# Nanobody variants against an ABM domain protein

The nanobody covers a patch of helix, strand and loop on an ABM domain-containing protein from Actinomycetota. This surface mixes hydrophobic side chains with acidic and basic ones. Every structure and every effect on binding described here is a plausible estimate from computation, and none has been measured.

Target sequence: MVITAIFEAKPGKADQLRKELENGARQSWQEAGVLSYAVHELSDKPGVFMNIEVYRDEDAFKSHLDSPHVKAFLGMLDDLLANPLTVYQARALFAGENPKSSI

Starting nanobody: QVQLQESGGGLVQAGGSLRLSCTTSGRLPFFYTVSWFRQAPGEEREFVGAIRAIDDSTYYADSVKGRFTISRDNAKNTFYLQMNSLKTEDTAVYYCAAGFVGGNPRRPRWYNYWGQGTQVTVSS

Modelled complex:
């Protein structure tokens, strides 16, 4: 199960958001149900970030959302984000057909 | 793209009941929250209640607790606001909204998708 999340920092909050995203990634890497967790900053929009996340299944994503570190991070977003968090859920297409077809 | 459409508004006498519906254009992601807000003329948009799609847990504003109930029918992609014991101060345009709530679920800014609204008028 693939999750794409887009974070747009308020003016003056990009460095703080970047640090909190790093902290979130480091803790997410310890979760057995998180198969991949990658944080990106948009090349032409500093302060806008995009996560590409892969979970074993829906239950793994539920556990991730219920974890203390995710709850703490989500509680900060009112102060950090300029716009609502955008989150897409997707299924992998052509997965397993080639090593390059998997994230 | 998620599209929401409210229906079921109308005129009702105080003490009466009314059920609002919010139909979504497709199945919402399981981690979305669906909320009802209302706005009376000259007032700011006010939180009424929410339901989390993940576990059907519900939250209500104190002003409507015990009188209003949120439920859903997954087969119809529809969420309901059952309003009982209606008061004249419940008169407003009612909106449904949906999104992934990263912060306080009572704040409108956390919802990506909004319906057009349906008028509820409670006469004395």
């Amino acid at each position: 199960m693939v999750i794409t999340a887009i974070f747009e920092a308020k003016p003056g909050k990009a460095d703080q958001l970047r640090k909190e995203l790093e902290n979130g990634a480091r803790q997410s890497w310890q979760e057995a149900g998180v198969l991949s967790y990658a944080v990106h900053e948009l090349s032409d929009k500093p302060g806008v970030f995009m996560n590409i996340e892969v979970y074993r299944d829906e239950d793994a994503f539920k556990s991730h959302l219920d974890s203390p570190h995710v709850k703490a991070f989500l509680g900060m977003l009112d102060d950090l984000l300029a716009n609502p968090l955008t989150v897409y859920q997707a299924r992998a297409l052509f997965a397993g057909e080639n090593p390059k077809s998997s994230i | 793209q998620v599209q929401l459409q409210e229906s079921g508004g109308g005129l009702v006498q105080a003490g009466g009941s009314l059920r609002l519906s919010c139909t979504t254009s497709g199945r919402l992601p399981f981690f979305y929250t669906v909320s009802w807000f209302r706005q009376a003329p000259g007032e700011e948009r006010e939180f009424v209640g929410a339901i989390r799609a993940i576990d059907d847990s519900t939250y209500y504003a104190d002003s409507v607790k015990g009188r209003f109930t949120i439920s859903r029918d997954n087969a119809k992609n529809t969420f309901y606001l059952q309003m009982n014991s209606l008061k004249t101060e419940d008169t407003a345009v009612y909106y449904c909204a949906a999104g992934f709530v990263g912060g306080n679920p009572r704040r409108p800014r956390w919802y990506n998708y909004w319906g057009q609204g349906t008028q509820v008028t409670v006469s004395s």

Numbering is sequential along each chain and follows no antibody scheme. At the start, the binder meets the target through Phe30 and Phe31 in CDR1, Ile54 in CDR2, and Phe100, Arg109, Trp110 and Asn112 in CDR3. All edits are to the binder, and each mutant is made from the incumbent, the best design so far.

## Phe30→Pro/Asn112→Ser

Binder Phe30 lies against target Met1, Glu58, Phe61, Lys62 and Gln89, while binder Asn112 rests on target Pro84. The pair of edits is expected to weaken binding, so the start remains the incumbent. Proline keeps only the Lys62 contact, serine hardly reaches Pro84, and binder Phe31 loses target Ile3. The missing aromatic ring is a likely cause, though the two edits cannot be separated.

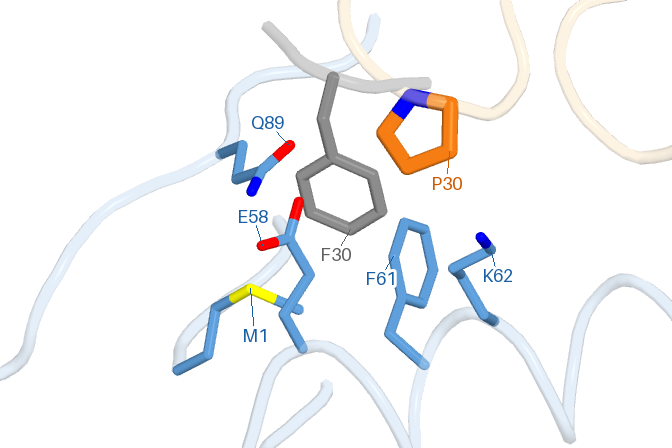
Phe30→Pro beside target Met1, Glu58, Phe61, Lys62 and Gln89, with the old side chain gray, the new one orange and target residues blue. Each close-up shows one of several predicted models, with close polar atoms joined by dashes; some don't hold up in repeat predictions, and the text doesn't count them.

## Gly102→Tyr/Trp110→Met

In CDR3, Gly102 grazes target Leu74 and Gly75, and Trp110 covers target Leu77, Asp78, Leu81 and Pro84. The change helps predicted binding, and both edits are carried forward. Tyrosine lies across target Leu74, Leu77, Asp78, Leu81 and Leu85, while methionine only brushes the surface. Binder Asn112 gains a hydrogen bond to target Thr86. The new ring seems to take over much of the tryptophan's site while covering more leucines, but either edit could contribute.

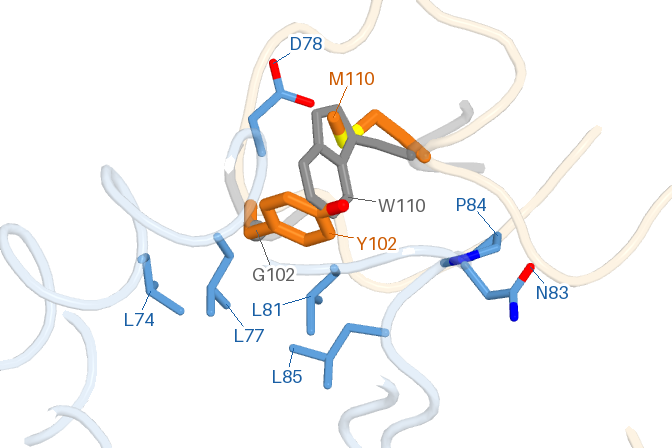
Gly102→Tyr/Trp110→Met with target Leu74, Leu77, Asp78, Leu81, Pro84 and Leu85.

## Phe30→Glu

The incumbent's Phe30 contacts target Met1, Glu58, Phe61 and Gln89. For the glutamate variant, computed affinity relative to the incumbent falls, and the edit is dropped. The ring's packing disappears and the new carboxylate sits near target Glu58, probably adding repulsion to the loss of buried hydrophobic surface.

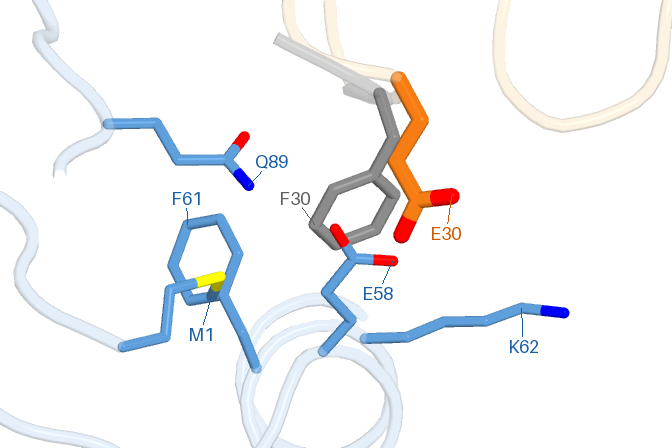
Phe30→Glu with target Met1, Glu58, Phe61, Lys62 and Gln89.

## Arg109→Asn/Tyr113→Pro

Binder Arg109, though near the like charge of target Lys10, forms a salt bridge with target Asp78 and a hydrogen bond to the Leu81 backbone. Binder Tyr113 skims target Tyr88. Set against the incumbent, the mutant is inferior in modelled binding and is not kept. Asparagine makes neither of arginine's bonds, and proline has no stable contact. The lost bonds may explain the result, although proline could also distort the base of CDR3.

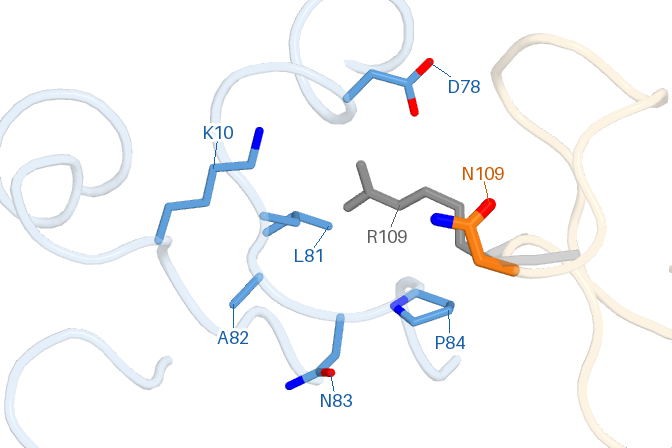
Arg109→Asn with target Lys10, Asp78, Leu81 and Pro84.

## Arg27→His/Phe31→Gly

In CDR1, Arg27 forms a salt bridge with target Glu58, and Phe31 nestles among target Ile3, Phe61, Val87 and Gln89. The mutant's predicted affinity appears far lower than the incumbent's, and it is discarded. The salt bridge goes, glycine merely grazes target Leu65, and binder Phe30 loses target Met1 and Gln89. Removing a charge pair and a ring together probably loosens much of the loop.

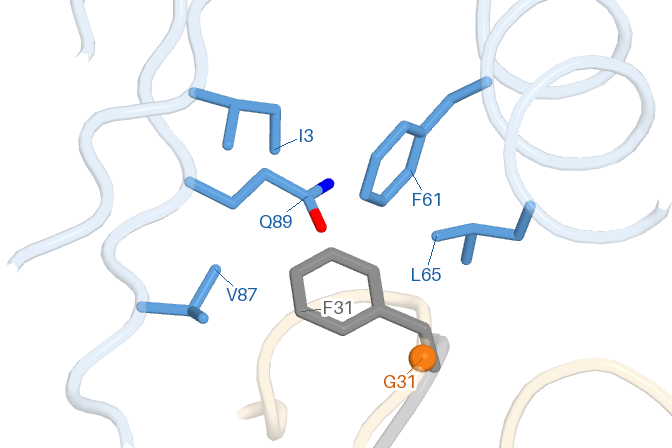
Phe31→Gly with target Ile3, Phe61, Leu65, Val87 and Gln89.

## Phe100→Tyr/Asn112→Ile

Binder Phe100 sits among target Leu65, Leu74, Leu85 and Val87, and binder Asn112 hydrogen-bonds to target Thr86. These edits are expected to weaken binding greatly, and neither is kept. Tyrosine retains the same neighbours, while isoleucine trades the hydrogen bond for contact with target Pro84. The cost may come from that lost bond, from placing a hydroxyl among nonpolar side chains, or from both.

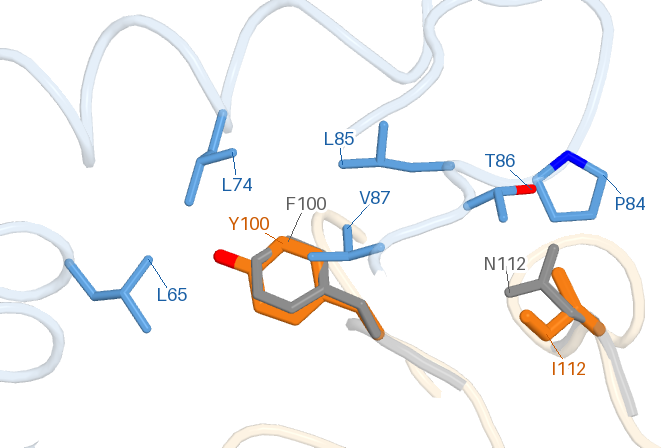
Phe100→Tyr/Asn112→Ile with target Leu65, Leu74, Pro84, Leu85, Thr86 and Val87.

## Arg109→Tyr

Binder Arg109, bonded to target Asp78 and the Leu81 backbone, is here edited alone. The change hurts predicted binding, so arginine stays. Tyrosine only brushes target Pro84, and binder Asn112 loses its bond to target Thr86. A neutral ring apparently cannot replace a flexible, positively charged hydrogen-bond donor.

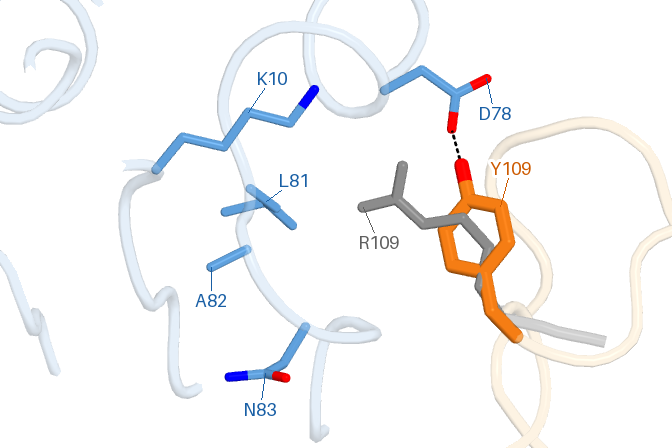
Arg109→Tyr with target Lys10, Asp78, Leu81, Ala82 and Asn83.

## Phe100→Leu

The ring of binder Phe100 spans target Leu65, Leu74, Leu85 and Val87. For the leucine variant, modelled affinity falls, and the incumbent stands. Of those partners only Val87 remains. Leucine is hydrophobic too, but it seems too short to bridge the target's helical and strand residues.

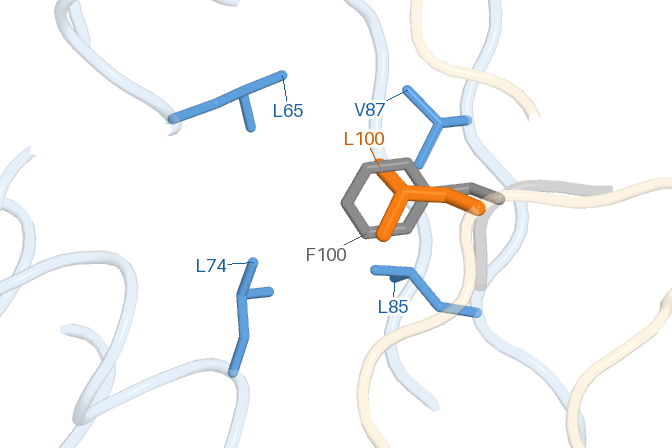
Phe100→Leu with target Leu65, Leu74, Leu85 and Val87.

## Tyr102→His/Asn112→Tyr

Binder Tyr102 covers target Leu74, Leu77, Asp78, Leu81 and Leu85, and binder Asn112 bonds to target Thr86. Compared with the incumbent, the mutant proves far inferior in computed binding and is dropped. Histidine keeps those neighbours except Leu81, and the new tyrosine leans on target Pro84 without the hydrogen bond. A more polar ring among leucines and a lost bond to the strand may both contribute.

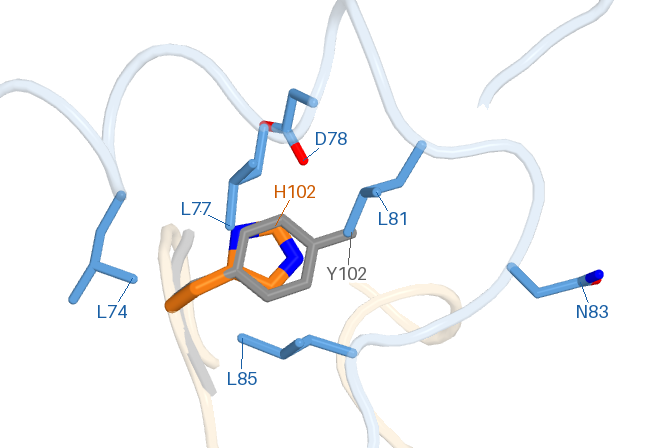
Tyr102→His with target Leu74, Leu77, Asp78, Leu81 and Leu85.

## Phe31→Leu/Asn112→Asp

Binder Phe31 touches target Ile3, Phe61, Val87 and Gln89, while binder Asn112 holds target Thr86. Predicted affinity seems far lower than the incumbent's, and neither edit is kept. The mutant cannot be placed reliably on the target, so contacts offer no explanation. Chemically, leucine has less surface to bury, and aspartate lacks asparagine's side-chain hydrogen-bond donor.

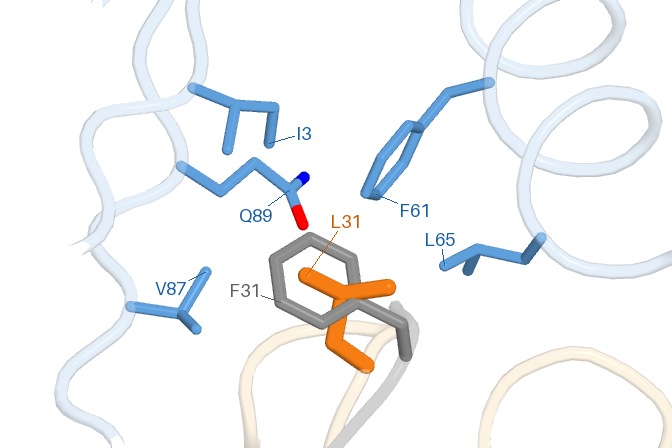
Phe31→Leu with target Ile3, Phe61, Leu65, Val87 and Gln89.

## Arg109→Leu/Tyr111→His

Binder Arg109 bonds to target Asp78 and Leu81, whereas binder Tyr111 just reaches target Pro84. The edits are expected to weaken binding and are set aside. Both new side chains only skim Pro84, and arginine's bonds vanish. As with the other replacements at position 109, losing those bonds is a plausible cause, though histidine may share the cost.

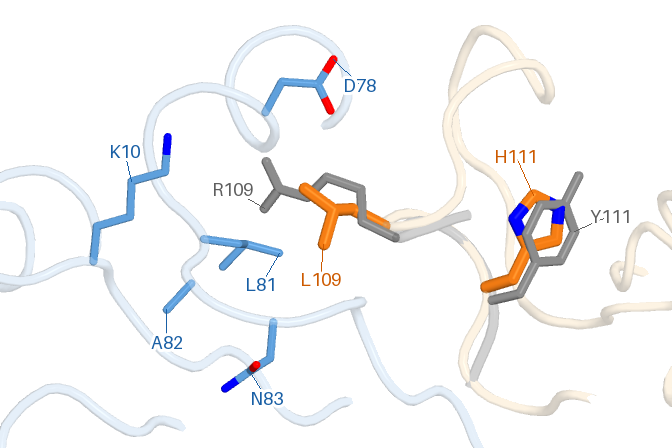
Arg109→Leu/Tyr111→His with target Lys10, Asp78, Leu81, Ala82 and Asn83.

## Tyr102→Arg/Asn112→Met

Binder Tyr102 lies on the target's leucine patch, and binder Asn112 bonds to target Thr86. The change severely hurts modelled binding, leaving the incumbent in place. No dependable bound arrangement emerges, so any reason is tentative: a charge may suit the leucines poorly, and methionine cannot reproduce an amide's hydrogen bonding.

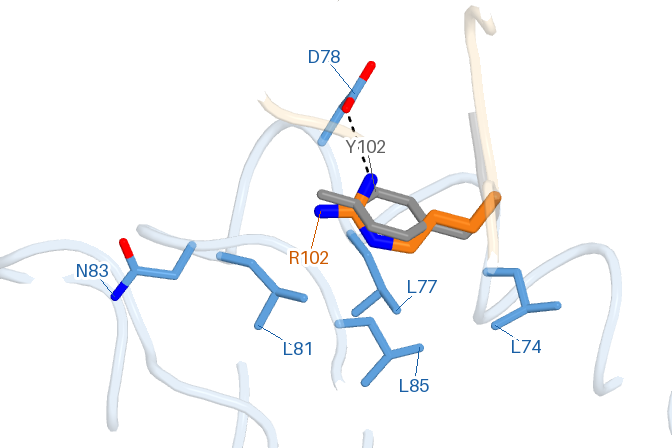
Tyr102→Arg with target Leu74, Leu77, Asp78, Leu81 and Leu85.

## Phe30→Trp/Phe31→Val

Together, these CDR1 rings cover target Met1, Ile3, Glu58, Phe61, Val87 and Gln89. For this mutant, predicted affinity falls below the incumbent's, and both phenylalanines stay. Tryptophan remains well packed and adds a hydrogen bond to target Glu58, but valine reaches only target Phe61. Extra bulk at one position apparently fails to compensate for less at the next, though neither edit is tested alone.

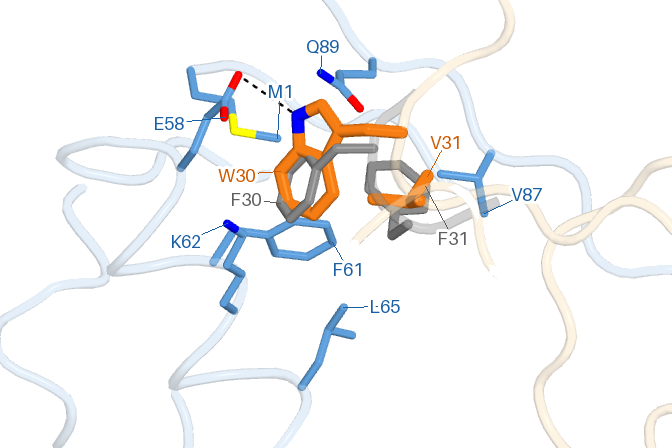
Phe30→Trp/Phe31→Val with target Met1, Glu58, Phe61, Lys62, Val87 and Gln89.

## Pro105→Ile/Pro108→Ala

Neither of these CDR3 prolines makes lasting contact with the target. Set against the incumbent, the mutant is superior in computed binding, and both edits are carried forward. The new side chains also stay off the target, but contacts nearby shift. Binder Asn104 now touches target Asp78 and bonds to its backbone, and binder Tyr102 leaves target Leu77 and Asp78 for Leu65. Proline restricts the backbone, so the gain may come indirectly from a reshaped loop.

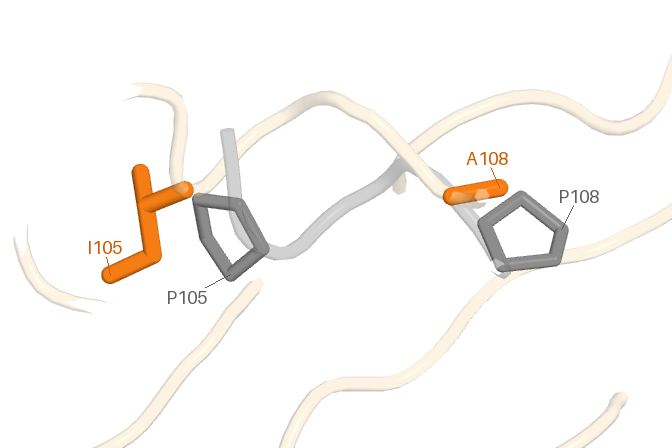
Pro105→Ile/Pro108→Ala, with no target residue close enough to draw.

## Pro29→Gly/Met110→Val

Binder Pro29 grazes target Gln89, and binder Met110 now rests against target Leu77 and Asp78. The mutant's modelled affinity looks far lower than the incumbent's, so it is discarded. Glycine makes no stable contact, and valine only brushes target Asp78 and Pro84. The binder's Phe30 loses target Met1 and Gln89, and its Phe31 loses target Ile3. A floppier CDR1 and a shorter reach from CDR3 may both matter.

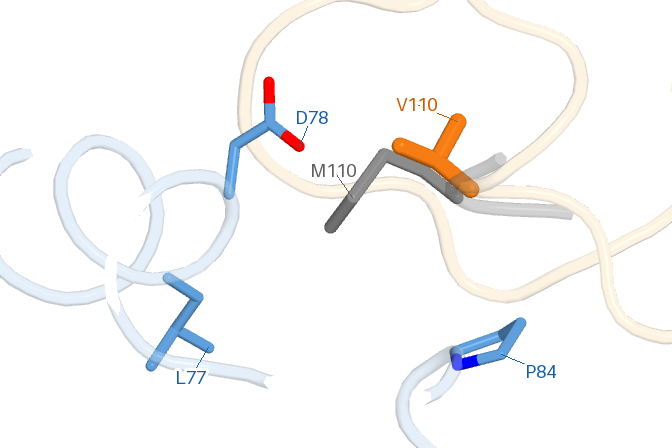
Met110→Val with target Leu77, Asp78 and Pro84.

## Tyr102→Gly

Binder Tyr102, now against target Leu65 and Leu74, returns to its starting identity. The edit is expected to weaken binding, and tyrosine stays. Glycine scarcely reaches Leu74, and binder Asn104 loses its hold on target Asp78. This single edit suggests that the tyrosine contributes in its own right, through packing and perhaps by supporting the loop.

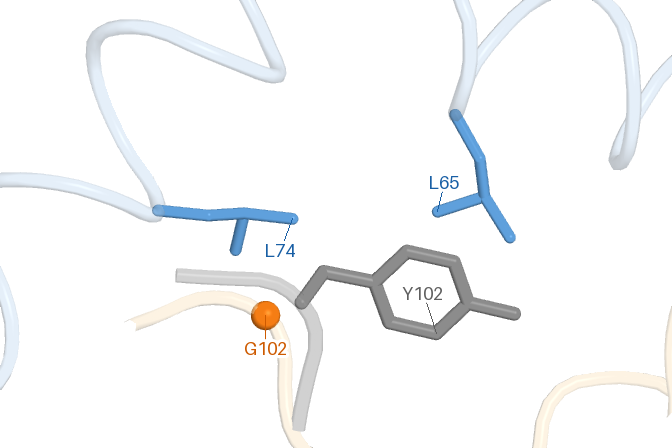
Tyr102→Gly with target Leu65 and Leu74.

## Gly103→Ile

Binder Gly103 makes only glancing contact with target Leu74 and Gly75. The change helps predicted binding, and the mutant becomes the incumbent. Isoleucine settles against target Lys71, Leu74 and Gly75. Binder Tyr102 gains a hydrogen bond to target Asp66, while binder Asn104 releases target Asp78. Since target Gly75 has no side chain, it probably leaves room on the helix for a branched hydrophobic residue.

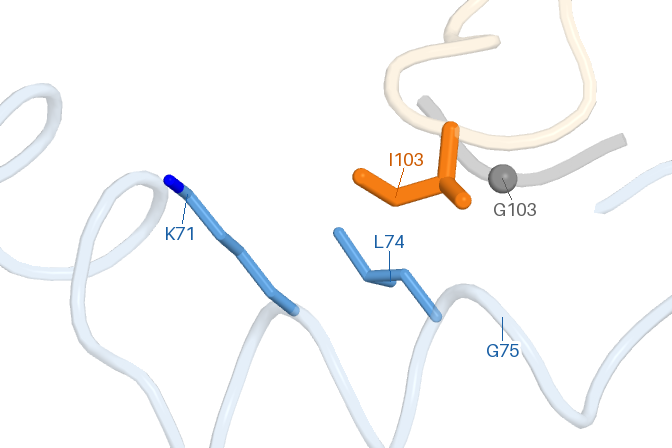
Gly103→Ile with target Lys71, Leu74 and Gly75.

## Tyr111→Trp

Binder Tyr111 lightly touches target Pro84. For the tryptophan variant, computed affinity falls, and the edit is dropped. The larger ring gains no contact, while the binder's Tyr102 loses target Asp66 and Leu74 and its Ile103 loses target Lys71. The added bulk may disturb the shape of CDR3.

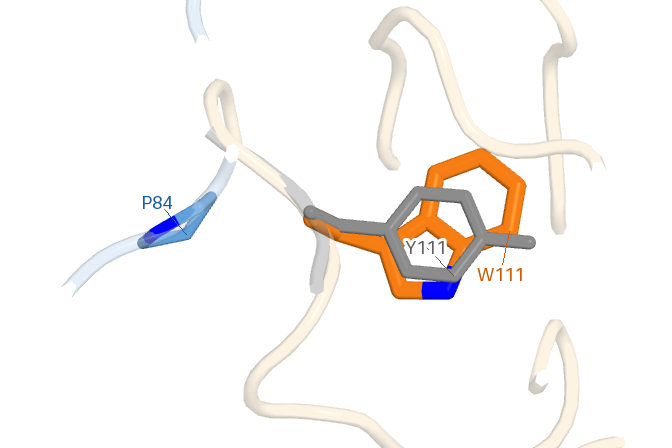
Tyr111→Trp with target Pro84.

## Tyr102→Val

Binder Tyr102 contacts target Leu65 and Leu74 and hydrogen-bonds to target Asp66. Against the incumbent, the valine mutant is inferior in predicted binding and is not kept. Only the Leu74 contact survives, and the binder's Arg107 and Arg109 each lose a contact. Valine presumably lacks both the reach and the polar tip that this site rewards.

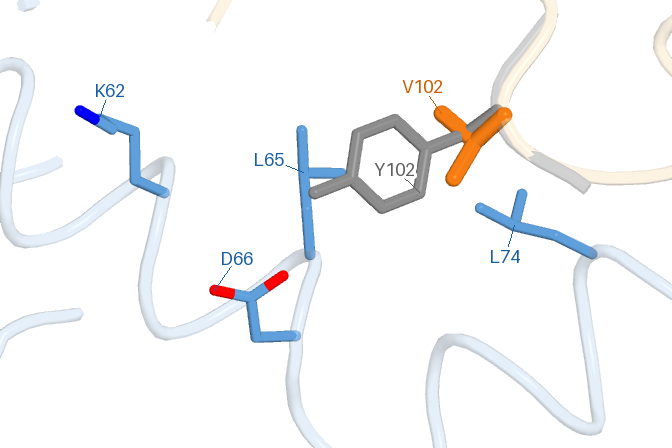
Tyr102→Val with target Lys62, Leu65, Asp66 and Leu74.

## Gly102→Tyr/Gly103→Ile/Pro105→Ile/Pro108→Ala/Trp110→Met

The best design overall carries these five edits, all in CDR3. It is predicted to bind far better than the start, and its interface is modelled with confidence.

Final nanobody: QVQLQESGGGLVQAGGSLRLSCTTSGRLPFFYTVSWFRQAPGEEREFVGAIRAIDDSTYYADSVKGRFTISRDNAKNTFYLQMNSLKTEDTAVYYCAAGFVYINIRRARMYNYWGQGTQVTVSS

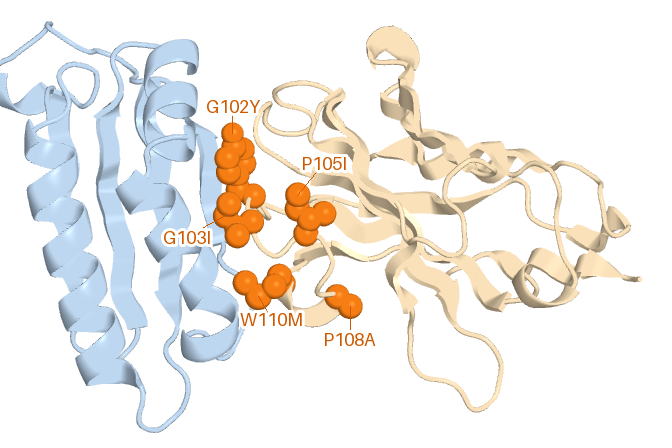
The whole final complex, with the target pale blue, the binder pale orange and the side chains that differ from the start as orange spheres.

## What this target wants from a binder

The predictions favor phenylalanine at binder positions 30, 31 and 100. The CDR1 pair covers the surface around target Phe61, and the CDR3 ring fits among target Leu65, Leu74, Leu85 and Val87. Along the helical surface, they favor tyrosine at binder position 102, which combines leucine packing with a bond to target Asp66, and isoleucine at 103 over target Gly75. Binder Met110 adds contact with target Leu77 and Asp78, though its own contribution is never isolated.

Among polar residues, the predictions favor arginine at binder position 109, which pairs with target Asp78 and bonds to the nearby backbone. Binder Arg107 shares that aspartate in the final design. Binder Asn112 ends up bonded to the backbone of target Leu85 and seems worth keeping, although it is only ever replaced alongside another edit.

The predictions argue against shrinking the aromatic anchors, placing an acid beside target Glu58, or removing the charge at binder position 109. Residues with little direct contact also count: replacing binder Pro105 and Pro108 together is favored, and enlarging binder Tyr111 to tryptophan is not, probably because these positions shape the loop that presents the contacting side chains.